# Mutating a minibinder against a pyruvate/ketoisovalerate oxidoreductase

The target is the pyruvate/ketoisovalerate oxidoreductase catalytic domain protein from Desulfurococcaceae, possibly a single domain of it.

Target sequence: MKVEILIIGRGGQGVLLLGRLLGLAASKYAGLYAVATETYAAETRGGESRADVVIGGSMSDIDYVKVQSPDIAVFMYPFNIEKYRQLLKPESRVFIDEEYVKPDFFKGFKLYSQRYSGLAESTVGSSRVANMVIAGHIARATGILSLEDLKKTVIDLTPERWHQANIKALELGFSLPV

Starting binder sequence: EEEEEEFLLKELKPLFKTYGYDINPLKLERIKKGILIIVQMKEIKKPEKGEEELKKEVKKINKKFEEKFLN

Folding the sequences together gives this model.
Amino acid sequence: MKVEILIIGRGGQGVLLLGRLLGLAASKYAGLYAVATETYAAETRGGESRADVVIGGSMSDIDYVKVQSPDIAVFMYPFNIEKYRQLLKPESRVFIDEEYVKPDFFKGFKLYSQRYSGLAESTVGSSRVANMVIAGHIARATGILSLEDLKKTVIDLTPERWHQANIKALELGFSLPV
Amino acid sequence: EEEEEEFLLKELKPLFKTYGYDINPLKLERIKKGILIIVQMKEIKKPEKGEEELKKEVKKINKKFEEKFLN
Repeated sequence: MKVEILIIGRGGQGVLLLGRLLGLAASKYAGLYAVATETYAAETRGGESRADVVIGGSMSDIDYVKVQSPDIAVFMYPFNIEKYRQLLKPESRVFIDEEYVKPDFFKGFKLYSQRYSGLAESTVGSSRVANMVIAGHIARATGILSLEDLKKTVIDLTPERWHQANIKALELGFSLPV
Repeated sequence: EEEEEEFLLKELKPLFKTYGYDINPLKLERIKKGILIIVQMKEIKKPEKGEEELKKEVKKINKKFEEKFLN
């Protein structure tokens, strides 16, 4: 079993934290193998952040550290979106923050389009936890990880002052339409 | 854990460098029955064609790792 998760956004949107959350939850609480890769280009302008998470049932199931054919793709900002779309396959599940990414760009895919940043701001009080709303929605839509495991992982990875907001954001995301 | 990290970094860092990536750092956390590997890599130059060959080499290294450190 192997699951490839590609996460694209801009600096400050918590892209790398989302990647680590998914990888740690898979390994620590689901007993799986995970590689979380944080890649940046030598010549980058505009603050693109990329996280690649590869989850497997064994180490040999993980045949590369970068995502090549996403099962799950998250776009929090429209950096190089045309190039990343080319990596997608018909069964890819695509999550977009509609505040920044137009749904029409992913017409024909299994699209999960929500105003994640707006929902985080209005419901939880900070758009900075939009990444956690997305994580909760991924859990609901795909079942690859449980909400409870994600909550435990938030406690492990984030500062105590953010635990309540992050957990509320996970719960919000888990409640969203699939 | 340190032995596992050293094995992987020693095998992967020079391999990835030939394909245009620098791994720095690689960290491994063994967690009961699971493992998390964090890889930070910088693209030094545009990757050459041959990522399928790189993928094959990584799979071999992961198999050796599994045999040496996992049951």

The structures and binding effects described here may be plausible, but all are computed rather than measured.

1. What is the effect of M to N at position 41, in the binder's second strand? Result: The mutation is predicted to be deleterious, and the starting design remains the running best. M41 rests against target T37 and T39 and forms backbone hydrogen bonds with target E38 and Y40. Asparagine gains a hydrogen bond to T39 but loses T37 and Y40, while several contacts shift elsewhere. A short, polar side chain probably covers the threonine methyl groups less well than methionine.

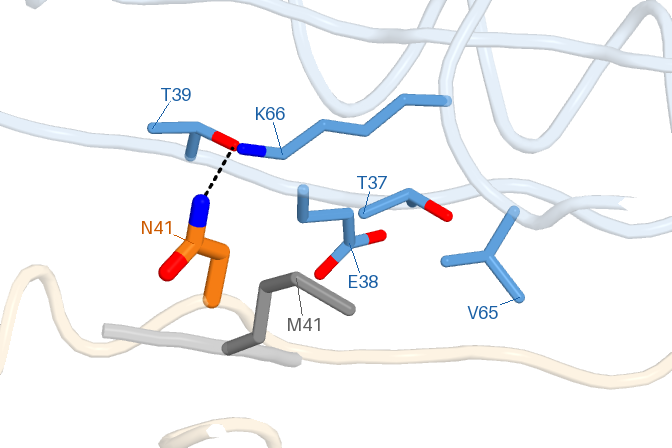
M to N at binder position 41, with the old side chain in gray, the new one in orange, and target T37, E38, T39, V65 and K66 in blue. Throughout, dashed lines are the polar contacts of just the one model drawn; some don't hold up in repeat predictions, and the text doesn't count them.

2. How does L to S at position 36, in the same strand, fare? Result: The calculation disfavors it, so leucine stays. L36 lies against G23 and L24 of a target helix and A34 of a target strand. The mutant cannot be placed reliably on the target, leaving its contacts unknown, but serine is likely too small and polar to fill this nonpolar patch.

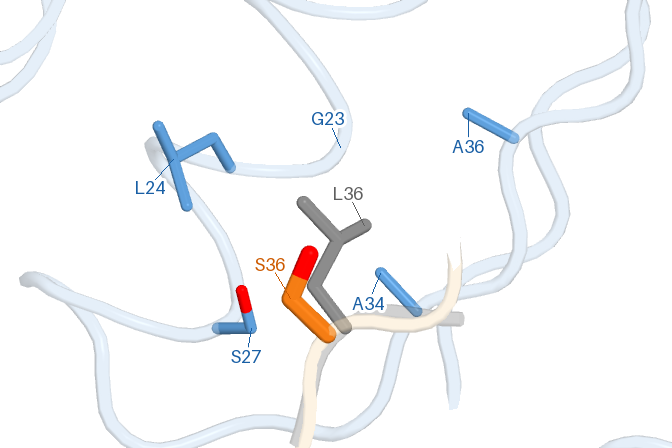
L to S at binder position 36, with target G23, L24, S27, A34 and A36.

3. What follows from E to L at position 51, in the binder's second helix? Result: This is predicted to be harmful and is not kept. E51 only grazes target Y64, K66 and Q68, and the leucine mutant yields no dependable model of the complex. Those neighbors all have polar or charged groups, which may suit a carboxylate better than a hydrocarbon.

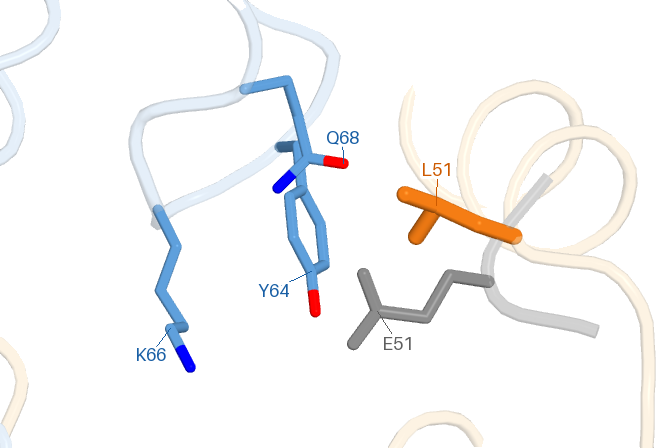
E to L at binder position 51, beside target Y64, K66 and Q68.

4. What about E to I at position 51? Result: Isoleucine is also disfavored relative to the running best, and E51 remains. The bound arrangement is again uncertain. Since nonpolar residues of different shapes both fall short, losing the negative charge near target K66 is a plausible shared cause.

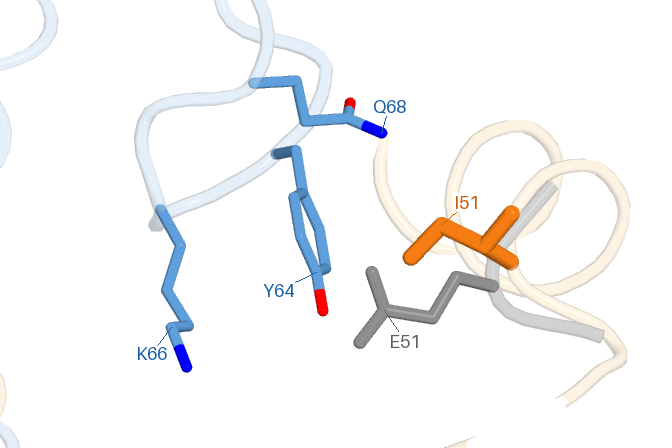
E to I at binder position 51, beside target Y64, K66 and Q68.

5. How does the design respond to K to I at position 33, in a binder loop? Result: The mutation is predicted to be deleterious and is dropped. K33 makes only glancing contact with target G31 and Y33, and the mutant has no trustworthy placement. So little contact does not explain the outcome, though isoleucine may be a poor fit for the loop itself.

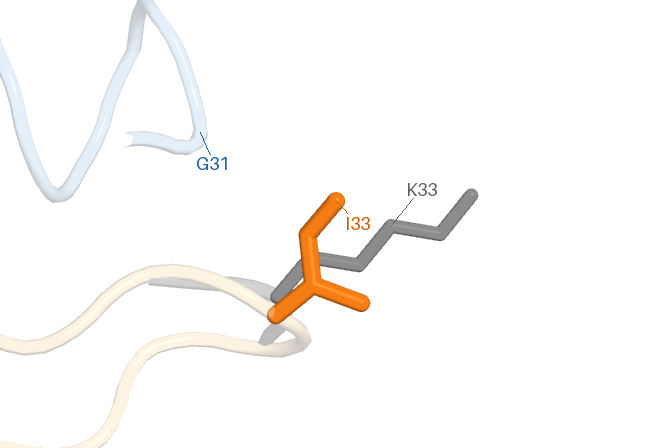
K to I at binder position 33, near target G31.

6. What does E to G at position 43, in the binder's second strand, do? Result: It is predicted to be harmful, leaving the running best unchanged. The backbone of E43 forms hydrogen bonds with those of target Y40 and A42, whereas the mutant's position on the target is unresolved. Glycine could make the same bonds in principle, but its flexibility may loosen this part of the strand.

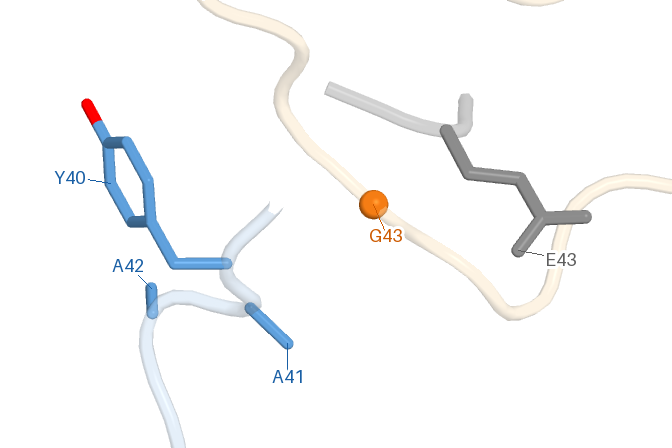
E to G at binder position 43, with target Y40, A41 and A42.

7. What happens with K to V at position 42, one residue earlier? Result: The mutation is predicted to be beneficial, and this mutant becomes the running best. Lysine merely brushes target Y40, while valine settles against target A42. Elsewhere, binder E51 gains a hydrogen bond to target Y64. Valine's branched side chain suits strands, so it may steady the backbone as well as add nonpolar contact.

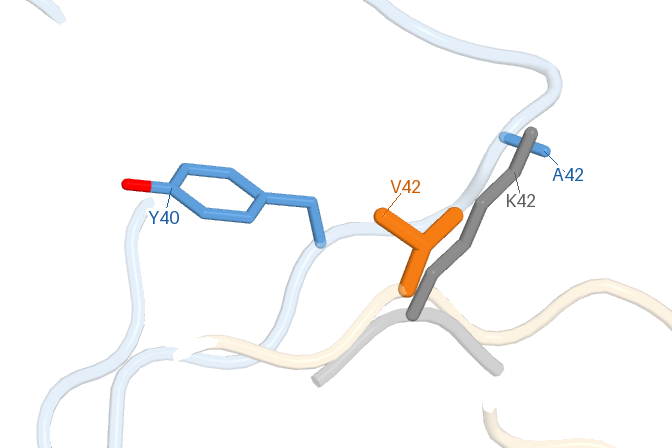
K to V at binder position 42, with target Y40 and A42.

8. With V42 in place, what is the effect of F to L at position 65, in the binder's second helix? Result: The calculation disfavors the mutant, so F65 is retained. Phenylalanine leans on target M59, but leucine finds no lasting contact with the target. Binder F16 also loses its contact with target Y64. Being nonpolar is apparently not enough here, and the ring's reach may be needed to meet the methionine.

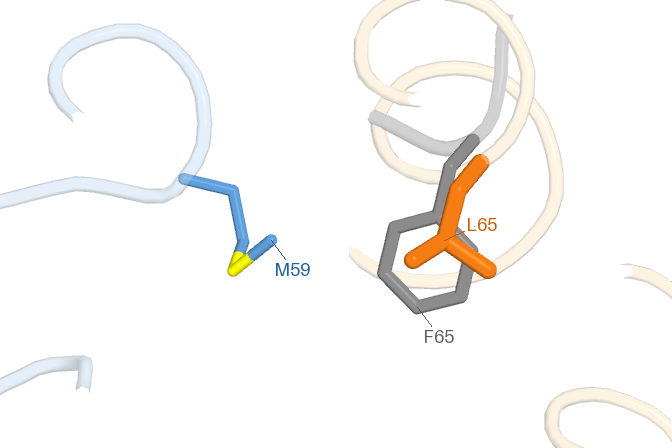
F to L at binder position 65, with target M59.

9. How does E to Y at position 43 compare with the running best? Result: It is predicted to be strongly deleterious and is discarded. In the running best, E43 pairs through its backbone with target Y40 and A42 and also sits against target A41. No reliable complex emerges with tyrosine. The bulky ring might disturb this close approach, but there are no mutant contacts to confirm that.

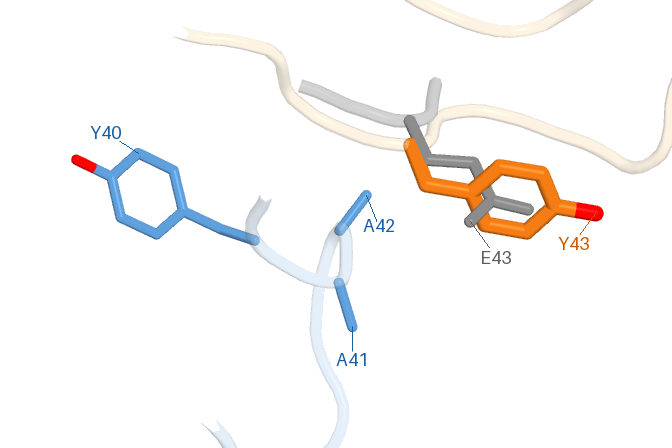
E to Y at binder position 43, with target Y40, A41 and A42.

10. What comes of I to F at position 31, in a binder loop? Result: The calculation strongly favors it, and the running best now carries both F31 and V42. Isoleucine contacts only target K28. Phenylalanine keeps that contact and extends to L24 and S27 on the same target helix. Its broad ring probably buries more of the helix surface, next to where binder L36 already meets target L24.

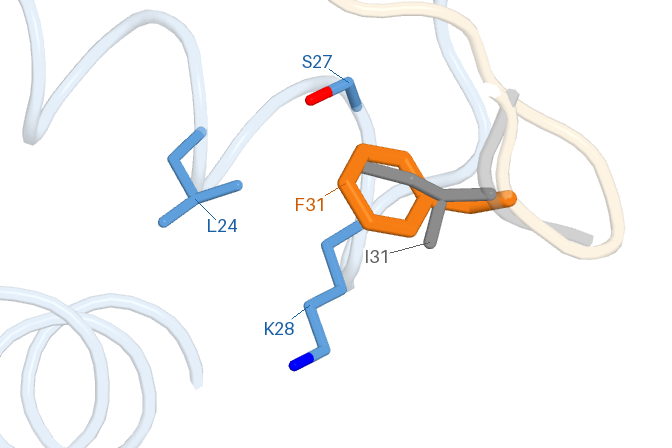
I to F at binder position 31, with target L24, S27 and K28.

11. What is the outcome of N to I at position 24, in the binder's first strand? Result: This mutation is predicted to be very harmful, and N24 stays. Neither side chain holds a steady contact with the target. Elsewhere, binder E51 trades its hydrogen bond with target Y64 for one with target Q68, and binder Q40 gains contact with target Y40. These shifts do not readily explain so large an effect, and asparagine may instead matter to the binder's own fold.

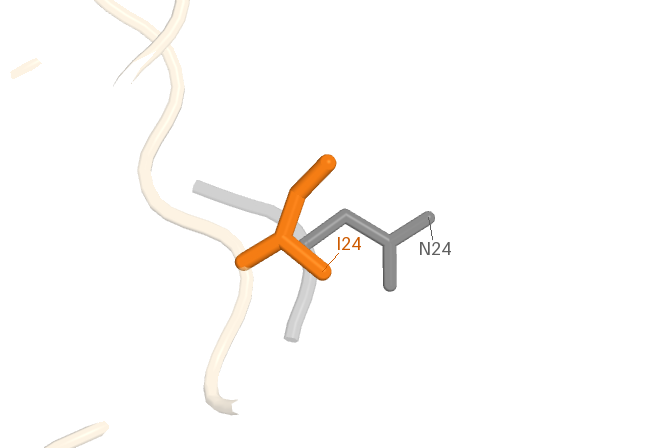
N to I at binder position 24, with no target residue near enough to be drawn.

12. How does L to F at position 36 fare? Result: It is predicted to be about neutral, and the running best keeps L36. Phenylalanine preserves leucine's contacts with target G23, L24 and A34 and adds target R20 and A36. Taken with the serine mutant, this suggests that the site needs a sizable nonpolar side chain and that leucine already suffices. Touching more residues does not necessarily improve a design.

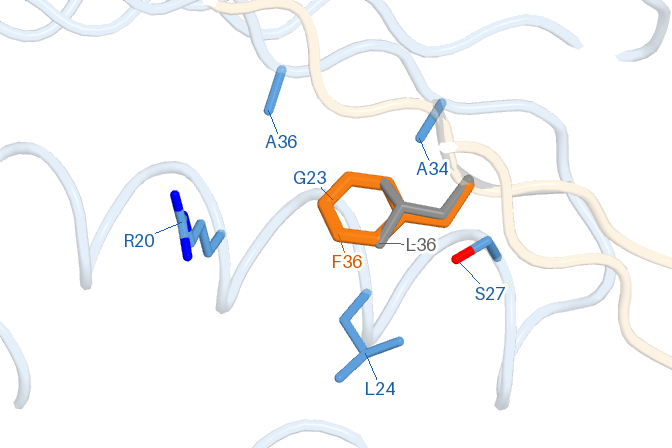
L to F at binder position 36, among target R20, G23, L24, S27, A34 and A36.

13. What does E to Y at position 43 do now that the binder carries F31? Result: The mutation is again disfavored, though by less than before, and is not adopted. In this running best, E43 has a backbone hydrogen bond with target Y40 alone, and tyrosine keeps it. The visible loss is elsewhere, in the hydrogen bond from binder E51 to target Y64. The local contacts do not account for the preference for glutamate.

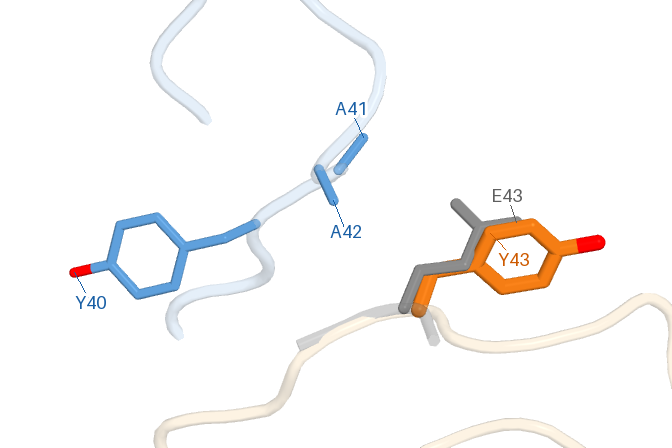
E to Y at position 43 of the binder carrying F31, with target Y40, A41 and A42.

14. What about E to P at position 43? Result: Proline is predicted to be deleterious, so glutamate remains. P43 touches target T39, but the backbone hydrogen bond to target Y40 disappears, and binder M41 loses its own contact with T39. Proline lacks an amide hydrogen and restricts the backbone, which likely interferes with strand pairing. That cannot be the whole story at this position, since tyrosine can keep the bond and is still disfavored.

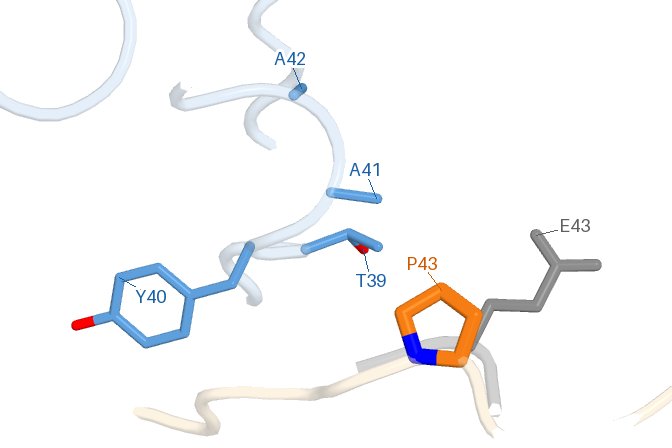
E to P at binder position 43, with target T39, Y40, A41 and A42.

15. How does the design respond to M to H at position 41? Result: The mutation is predicted to be highly harmful, and M41 is kept. Histidine retains the backbone bonds to target E38 and Y40 and the contact with target T37, but no longer lies against target T39. The salt bridges from binder E51 to target K66 and from binder K55 to target D63 vanish, as does the packing of binder Q40 against target E38, although E51 gains a hydrogen bond to target Q68. As with asparagine, a more polar residue seems unable to span both threonines the way flexible methionine does.

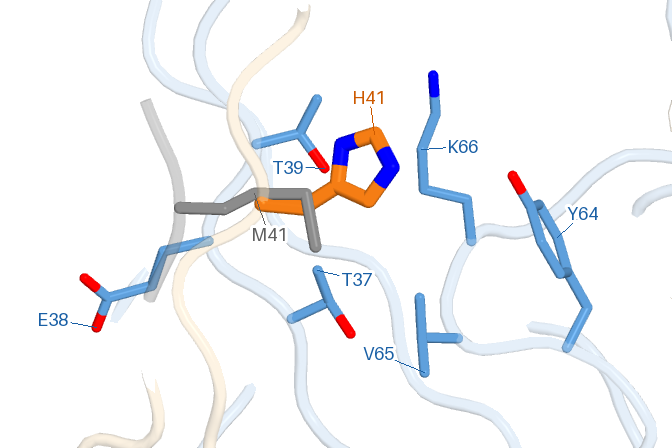
M to H at binder position 41, with target T37, E38, T39, Y64, V65 and K66.

16. What is the effect of I to V at position 37, in the binder's second strand? Result: It is predicted to be harmless but no real help, so I37 stays. Valine maintains the backbone hydrogen bonds with target A34 and A36 while giving up isoleucine's contacts with target V35 and M59. Strand pairing therefore appears to matter more here than the extra methyl group.

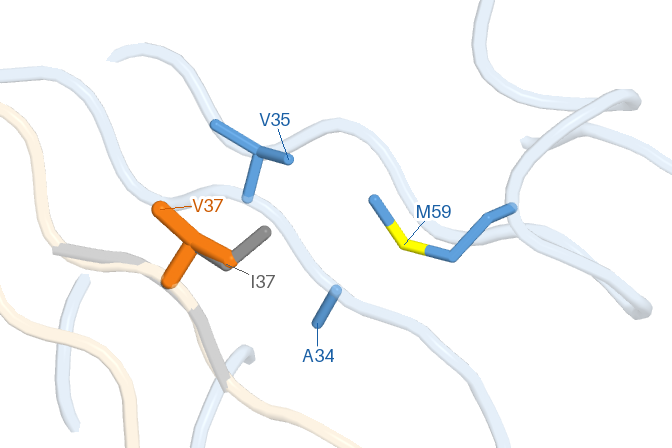
I to V at binder position 37, with target A34, V35 and M59.

The best design overall combines K to V at position 42 with I to F at position 31. The calculation strongly favors it over the start, and its interface is modelled with confidence.

Final binder sequence: EEEEEEFLLKELKPLFKTYGYDINPLKLERFKKGILIIVQMVEIKKPEKGEEELKKEVKKINKKFEEKFLN

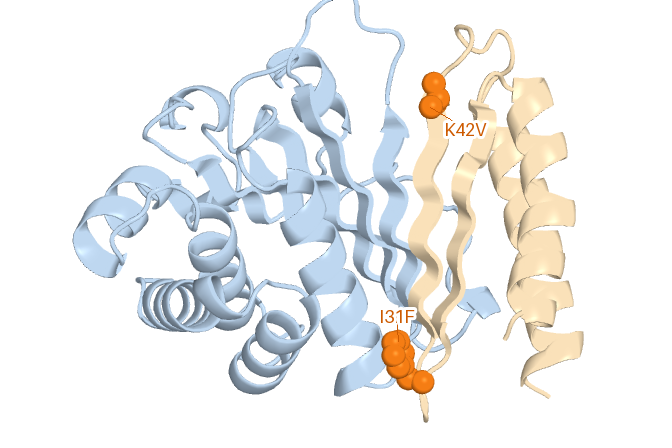
The whole final complex, with the target in pale blue, the binder in pale orange, and the mutated side chains F31 and V42 as orange spheres.

For this target, the predictions favor a binder strand that pairs through the backbone of positions 35, 37, 39, 41 and 43 with the target stretch from L32 to Y40. Along that strand, they prefer methionine at 41, valine at 42 and glutamate at 43, and accept isoleucine or valine at 37. The target helix around L24 is best covered by an aromatic ring at binder position 31, the largest predicted gain, with leucine or phenylalanine at 36. In the binder's second helix, which lies along target M59 to K66, they favor phenylalanine at 65 against M59 and glutamate at 51 beside Y64 and K66.

The same predictions argue against a small polar residue at binder position 36, asparagine or histidine at 41, glycine, proline or tyrosine at 43, aliphatic residues at 51, and leucine at 65. They also favor keeping binder N24 and K33 over isoleucine, so a position with little or no target contact should not be assumed free to change.